Interviewer: We start with a nanobody against a FaeA/PapI family transcriptional regulator from Escherichia coli.

The target sequence is MKDVYNEIIIFISCQKNERKVEFLRKREIADAIGLTIYQTRSCLEALCSLGIVEKINTGKRISGVWGLR

The starting nanobody is QVQLVESGGGVVQTGDSLMLSCTVSGHTSNIIYMGWFRQTPRKQREFVAAILSRSGVEIYGNSVKGRFTVSRDNAKNMVYLRMNSLKPEDTAVYFCAVAIPILSGAVTLNDPDYWGQGTQVTVSS

Modelled complex:
């Protein structure tokens, strides 16, 4: 697994554990880790296919939020 | 194959500042974060702060945000914790810790792979 995947996992874990924020928008993750929106989507989709994260759709828009499974 | 040595603990007064240091040696090329945890006799070990290796992002436990600062010196493989505005509830054994990526699984914040011996910080009222 690439270092960037692990940093995303750790960042999400910190928000869940310390701030009780279980799900984050893609943009929040991208801004925190210093990635483009495209890079962040690619990483999150890969982590989702590995069963590590999950995506929750938040309405009729396709934009959703992401969290640890 | 990673060794961690903390220093800088001691007895201080409420409101004081203190800086902890941790030297990280051995096989360090795959560390995902370097950071700090603390332990009191009656509570589970608590996350304090860490720095993510690739991005340099600092992450903080809710109880210390705004008072503590984690930093690093990559040339020396050191990580630091500056603790400001210390309170009696910060009294604990502070542990330096590092996490290394797990190729087939998730790295969690609360399960680092290597720990130091700990250094006592005591804050008097």
């Amino acid at each position: 697994m690439k270092d960037v995947y692990n940093e995303i996992i750790i960042f999400i874990s910190c928000q869940k554990n310390e701030r009780k924020v279980e799900f984050l928008r893609k943009r929040e993750i991208a801004d925190a880790i210093g990635l483009t929106i495209y890079q962040t989507r690619s990483c999150l989709e890969a982590l989702c296919s590995l069963g590590i994260v999950e995506k929750i759709n938040t309405g009729k828009r396709i934009s959703g939020v992401w969290g640890l499974r | 194959q990673v060794q961690l040595v903390e220093s800088g603990g001691g007895v201080v007064q409420t409101g004081d500042s203190l800086m902890l240091s941790c030297t990280v040696s051995g096989h360090t090329s795959n560390i995902i974060y370097m950071g700090w945890f603390r332990q009191t006799p009656r509570k589970q070990r608590e996350f304090v702060a860490a720095i993510l290796s690739r991005s340099g992002v600092e992450i903080y436990g809710n109880s210390v945000k705004g008072r503590f600062t984690v930093s690093r010196d990559n040339a020396k493989n050191m990580v630091y914790l500056r603790m400001n505005s210390l309170k009696p509830e910060d009294t604990a054994v502070y542990f330096c810790a590092v996490a290394i990526p797990i190729l087939s699984g998730a790295v969690t914040l609360n399960d680092p792979d290597y720990w130091g011996q700990g250094t006592q910080v005591t804050v008097s009222s």

How does it sit?

Designer: Nothing here is measured in an assay; all structures and effects on binding are a model's predictions. Residues are numbered sequentially along each chain, without antibody numbering.

The binder lies against a largely helical surface. Its CDR2 gathers around target Glu7: Leu52 presses against it, Ser53, Arg54 and Ser55 make backbone hydrogen bonds to it, Ser55 adds a side-chain bond, and Arg54 a salt bridge. Target Ile10 meets binder Tyr33, Leu52 and Val107, while target Cys14 meets binder Ile59 and Leu109. The framework reaches target Glu18 and Arg19.

Interviewer: How would binding shift if the binder took on L109I, in CDR3?

Designer: It would likely weaken. Leu109 rests against target Cys14, whereas isoleucine only grazes target Ile10, Ser13 and Asn17. Both are hydrophobic, but isoleucine branches nearer the backbone and may fit less well. The starting design remains the running best.

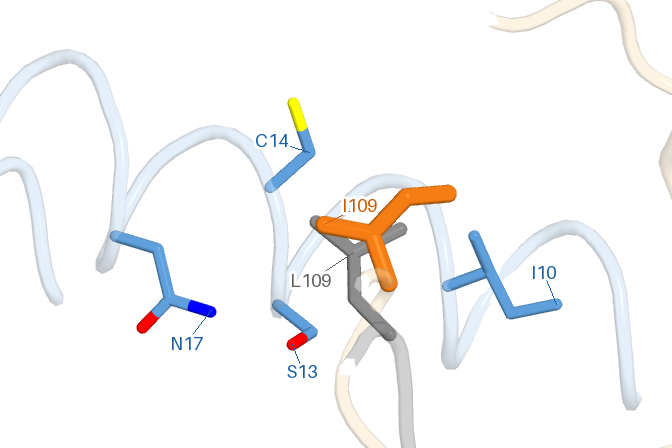
L109I near target Ile10, Ser13, Cys14 and Asn17, with the old side chain gray, the new one orange and target residues blue. These views use one predicted model apiece and draw its polar contacts as dashes; the text follows the consensus of the predictions, so the two can differ.

Interviewer: Does V57L+L103Q help, hurt or do neither?

Designer: It is predicted to help greatly. In CDR2, Val57 touches target Ile33, while the longer leucine reaches Phe11 and Ala32. In CDR3, Leu103 only brushes target Met1, and glutamine finds no lasting partner. Binder Ser55 gains contact with target Ile33 and binder Leu109 with target Ile10, though the Arg54 salt bridge goes. Better hydrophobic packing at 57 is a plausible cause, but the substitutions arrive together. Both enter the running best.

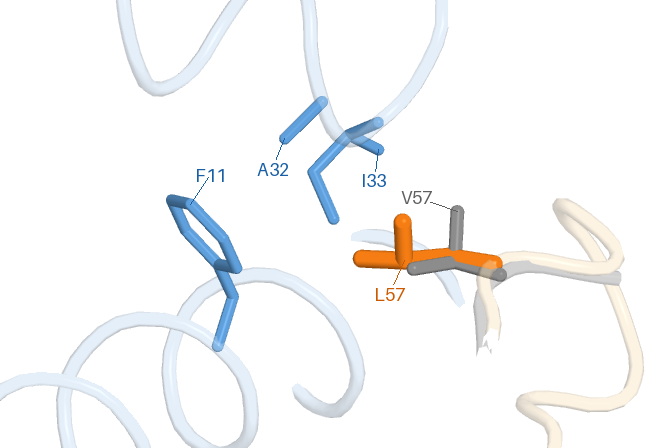
V57L with target Phe11, Ala32 and Ile33.

Interviewer: For L52T+N110S, which way does binding move?

Designer: Sharply downward, in the prediction. Threonine at 52 hydrogen-bonds to target Glu7 but gives up leucine's contact with Ile10. Binder Ser53 and Arg54 lose their backbone bonds to Glu7, even as the salt bridge returns. Position 110, in CDR3, skims target Asn17 either way. The smaller polar residue may unsettle CDR2, though its effect isn't isolated.

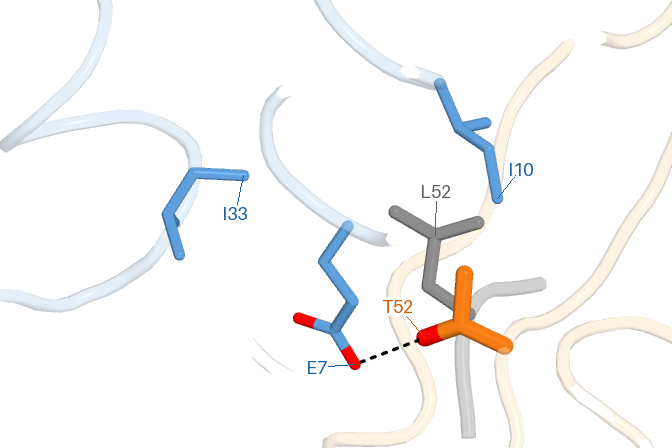
L52T with target Glu7, Ile10 and Ile33.

Interviewer: Does S55F reduce the binder's hold?

Designer: Yes, the predicted hold is greatly reduced. Ser55 bonds to target Glu7 through both backbone and hydroxyl, and lies against Ile33. With phenylalanine, the binder cannot be placed reliably, so its new contacts are unknown. A bulky ring with no hydroxyl probably suits this polar spot poorly.

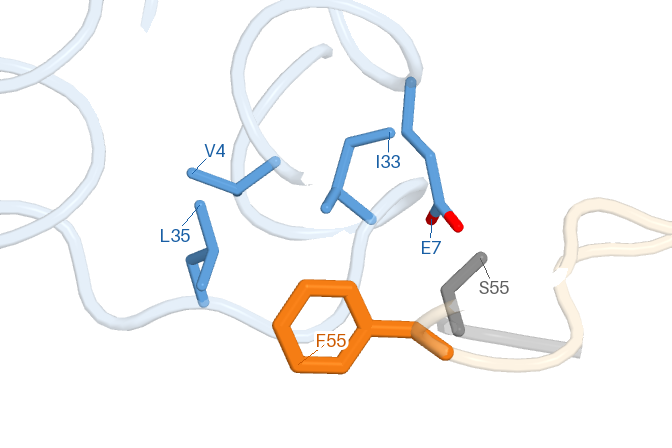
S55F with target Val4, Glu7, Ile33 and Leu35.

Interviewer: Does L57H make it bind better?

Designer: No, it is expected to bind far worse. Histidine meets target Phe11 and Ala32 just as leucine does. Elsewhere, binder Arg54 gains a bond to the backbone of target Ile33, and binder Ala106 leaves target Ile9. Those contacts hardly explain so large a drop, but a polar ring may be costly to bury against nonpolar neighbours.

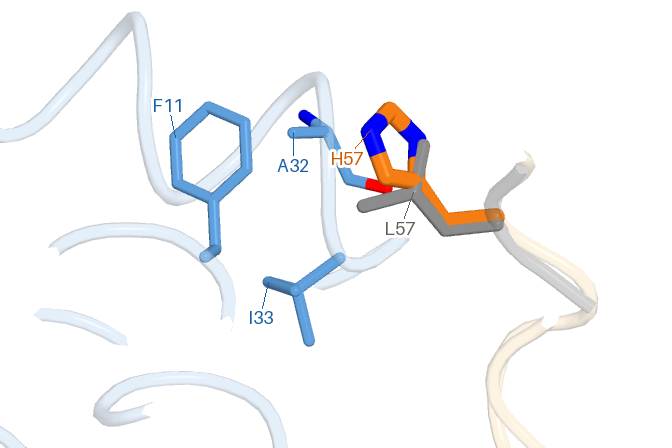
L57H with target Phe11, Ala32 and Ile33.

Interviewer: Is the CDR1 variant I32V+Y33E worth pursuing?

Designer: No, its computed binding is far worse. In the running best, Ile32 touches target Asn6 and Tyr33 covers target Ile10; the variant has no trustworthy placement. Glutamate would bring a charge beside hydrophobic Ile10, on a helix already bearing acidic Asp3 and Glu7. That could be the trouble, though shortening residue 32 may contribute.

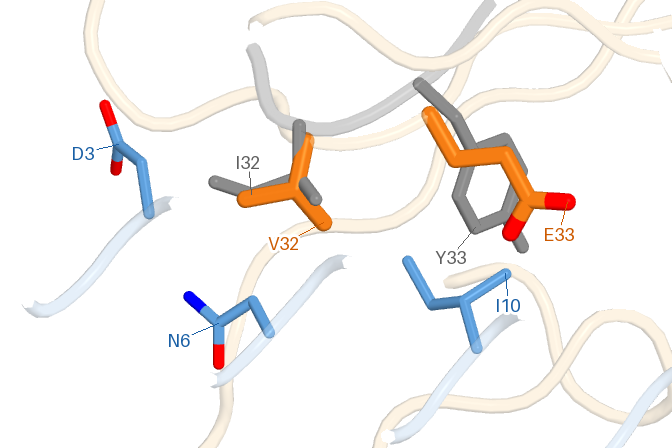
I32V+Y33E with target Asp3, Asn6 and Ile10.

Interviewer: What would happen to binding with S53G+L109S?

Designer: It would likely weaken. Glycine at 53 loses the backbone bond to target Glu7, and serine at 109 gives up target Ile10 and Cys14. Binder Ala106 and Val107 also come away from target Ile9 and Ile10, although binder Asn110 gains a hydrogen bond to target Ser13. A looser CDR2, a less hydrophobic CDR3, or both could be responsible.

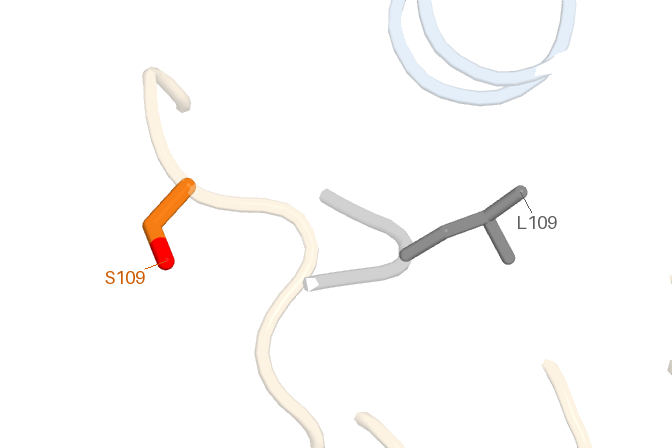
L109S, with the old binder laid onto the new pose and no target residue close enough to draw.

Interviewer: How do you rate R54G+I59V, both in CDR2?

Designer: It hurts predicted binding badly. Arg54 lies along target Asp3, Val4 and Glu7. Glycine keeps only the backbone bond to Glu7, and neighbouring Ser53 loses its own. Position 59 touches target Cys14 with either residue. I suspect the lost arginine surface and glycine's flexibility, but this pair alone cannot settle that.

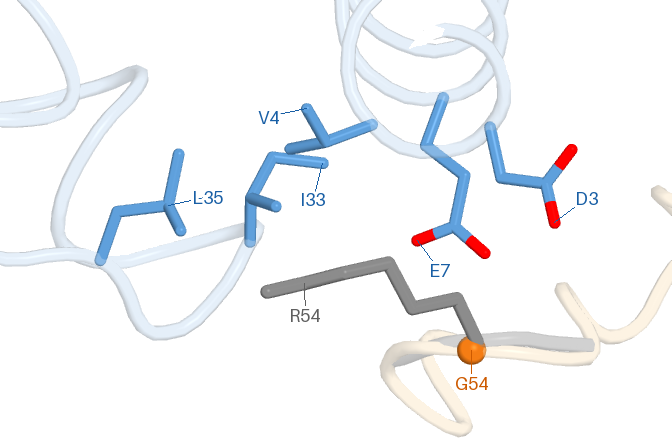
R54G with target Asp3, Val4, Glu7, Ile33 and Leu35.

Interviewer: In which direction does A106F, in CDR3, take binding?

Designer: Upward: modelled binding improves. Alanine touches only target Ile9, while phenylalanine spreads across Lys2, Tyr5, Asn6, Ile9, Leu50 and Ile52. Binder Val107 gains a backbone hydrogen bond to target Asn6, though binder Arg54 stops pressing on Glu7. The ring appears to fill a largely hydrophobic patch that a methyl group leaves open. A106F joins the running best.

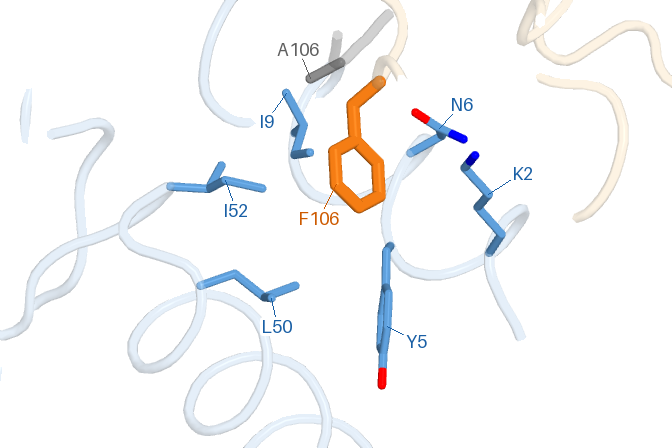
A106F with target Lys2, Tyr5, Asn6, Ile9, Leu50 and Ile52.

Interviewer: Does F106H loosen the hold on the target?

Designer: No, the predicted hold is about the same. Histidine contacts just target Met1 and Ile9, so the narrower footprint doesn't explain the tie. Perhaps a flat ring against Ile9 supplies much of what matters. The running best keeps phenylalanine.

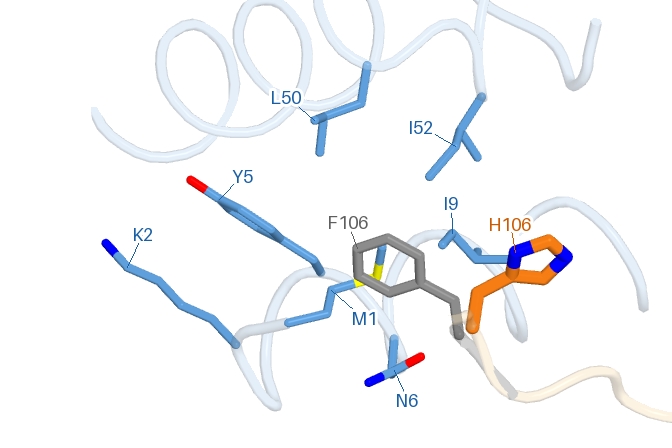
F106H with target Met1, Lys2, Tyr5, Asn6, Ile9, Leu50 and Ile52.

Interviewer: Does S55K improve binding?

Designer: No, it is predicted to bind worse. Lysine reaches the backbone of target Gly34 but surrenders serine's bonds to Glu7. Binder Ser53 also loses Glu7, while binder Leu52 and Leu57 slip off target Ile10 and Phe11. Binder Arg54 regains contacts, including its salt bridge, without rescuing the variant. Together with S55F, this suggests that position 55 needs a small hydrogen-bonding residue.

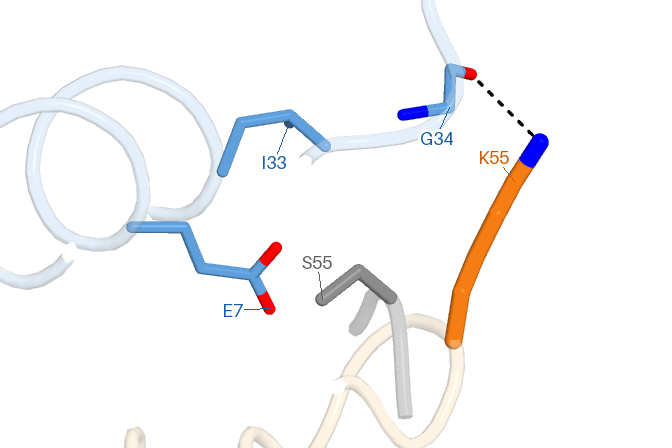
S55K with target Glu7, Ile33 and Gly34.

Interviewer: Is F106V worth taking further?

Designer: No, modelled binding is worse. Valine merely grazes target Ile9 and Ile52. Binder Val107 loses its bond to target Asn6, and framework Phe47 leaves target Glu18. Since histidine is tolerated while alanine and valine fall short, reach and ring shape seem to matter more here than hydrophobicity alone.

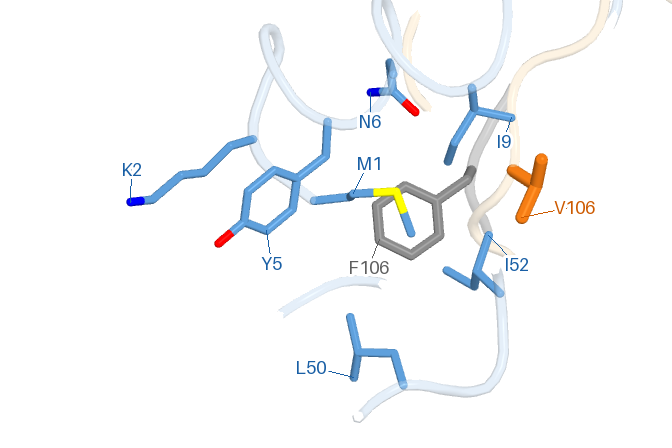
F106V with target residues including Tyr5, Asn6, Ile9 and Ile52.

Interviewer: How would binding respond to D113S, in CDR3?

Designer: It would probably strengthen. Neither residue keeps a lasting contact with the target. Elsewhere, binder Phe47 stops resting on target Glu18, and binder Val107 on target Asn6 and Ile10, so the contacts don't explain the gain. Removing a negative charge might alter the loop's shape or ease the approach to an acidic patch, but that is speculation. D113S is carried into the running best.

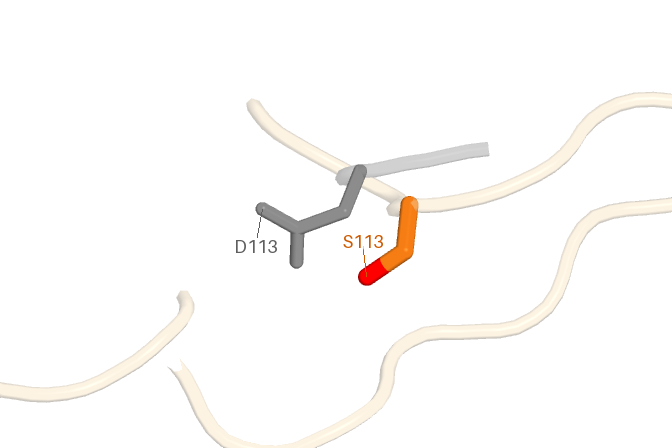
D113S, with no target residue close enough to draw.

Interviewer: Is L57I helpful, harmful or neutral?

Designer: Harmful, by the prediction. Isoleucine still meets target Phe11 and Ala32. Binder Lys65 trades its closeness to target Arg19 for a salt bridge with Glu18, binder Ile102 and Gly105 gain backbone bonds to target Lys2, and binder Asn62 loses its backbone bond to Glu18. Much of that looks favorable, so the cause is unclear; leucine's shape may simply fit better.

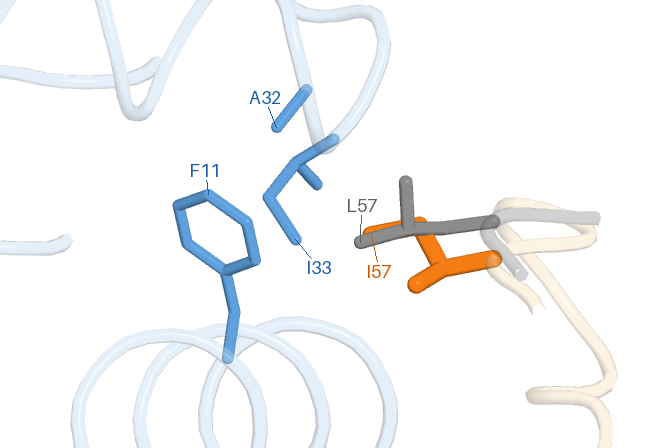
L57I with target Phe11, Ala32 and Ile33.

Interviewer: Does P101I, in CDR3, move binding up or down?

Designer: Little change is expected either way. Proline brushes target Asp3, and isoleucine brushes Lys2 and Asp3. Binder Ile102 and Gln103 gain backbone bonds to Lys2, while binder Ile32 and Leu52 lose target Asp3 and Ile10. These shifts may cancel out. Proline stays.

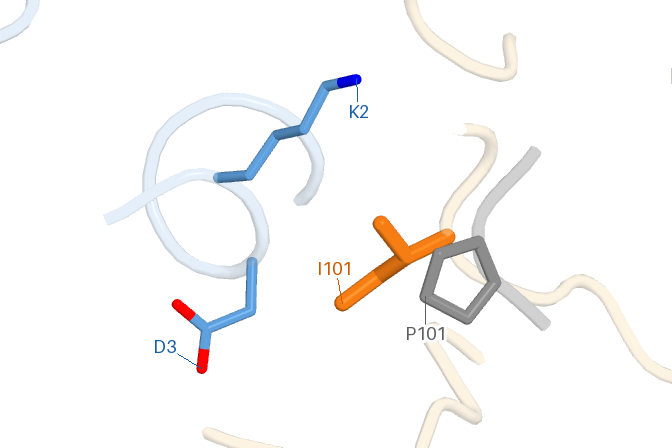
P101I with target Lys2 and Asp3.

Interviewer: Does L57W lessen the binder's grip?

Designer: Yes, the computed grip is weaker. Tryptophan keeps target Phe11 but exchanges Ala32 for Cys14. Binder Asn62 loses its bond to target Glu18, though binder Ile102 gains one to target Lys2 and binder Lys65 moves away from the like charge of target Arg19. The large ring may not settle where leucine does.

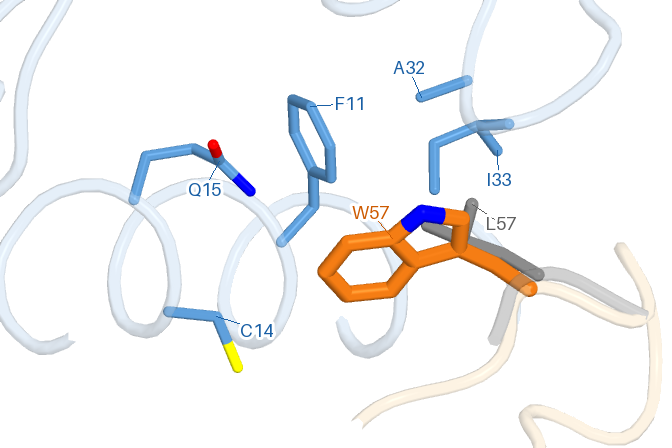
L57W with target Phe11, Cys14, Gln15, Ala32 and Ile33.

Interviewer: Does I59V alone make it bind better?

Designer: No, predicted binding stays about the same. Valine preserves the contact with target Cys14, which binder Leu109 now also touches, and binder Ile102 gains a backbone bond to target Lys2. This points to R54G as the damaging half of the earlier pair, although the surrounding design has changed since. Isoleucine stays.

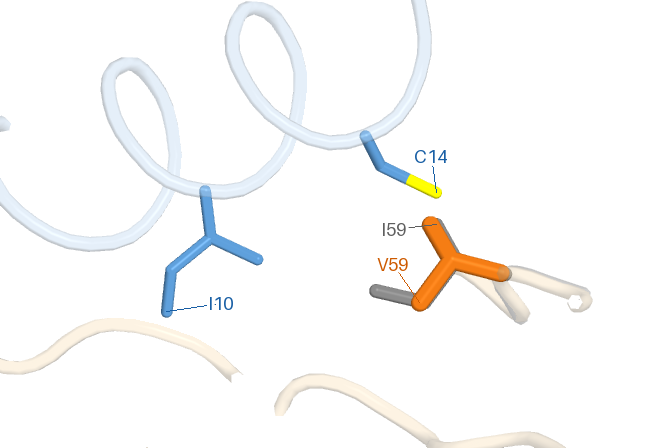
I59V with target Ile10 and Cys14.

Interviewer: Which design comes out best overall?

Designer: The one carrying V57L+L103Q+A106F+D113S. It is predicted to bind far better than the start, and its interface is modelled with confidence.

Its sequence is QVQLVESGGGVVQTGDSLMLSCTVSGHTSNIIYMGWFRQTPRKQREFVAAILSRSGLEIYGNSVKGRFTVSRDNAKNMVYLRMNSLKPEDTAVYFCAVAIPIQSGFVTLNDPSYWGQGTQVTVSS

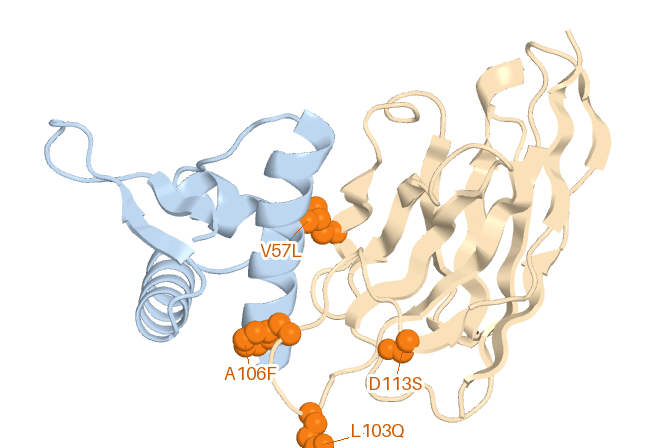
The whole final complex, with the target pale blue, the binder pale orange and the side chains that differ from the start as orange spheres.

Interviewer: What does this target want from a binder?

Designer: The predictions favor a CDR2 that holds target Glu7 through backbone hydrogen bonds from binder positions 53 to 55, with serine at 55 and probably Arg54 retained against target Val4. A salt bridge to Glu7 seems no substitute for that arrangement.

Around it, they favor well-fitted hydrophobic side chains: binder Tyr33, Leu52 and Leu109 on target Ile10, leucine at 57 on target Phe11 and Ala32, and isoleucine or valine at 59 on target Cys14. Binder position 106 does best with a ring, phenylalanine or histidine, against target Ile9. Serine is preferred to aspartate at 113, for reasons the contacts don't reveal.

They argue against bulky residues at 55, histidine, isoleucine or tryptophan at 57, small side chains at 106, and isoleucine at 109. Glycine at 53 or 54 and small polar or charged replacements facing target Ile10 also look unfavorable, though that evidence comes only from paired substitutions.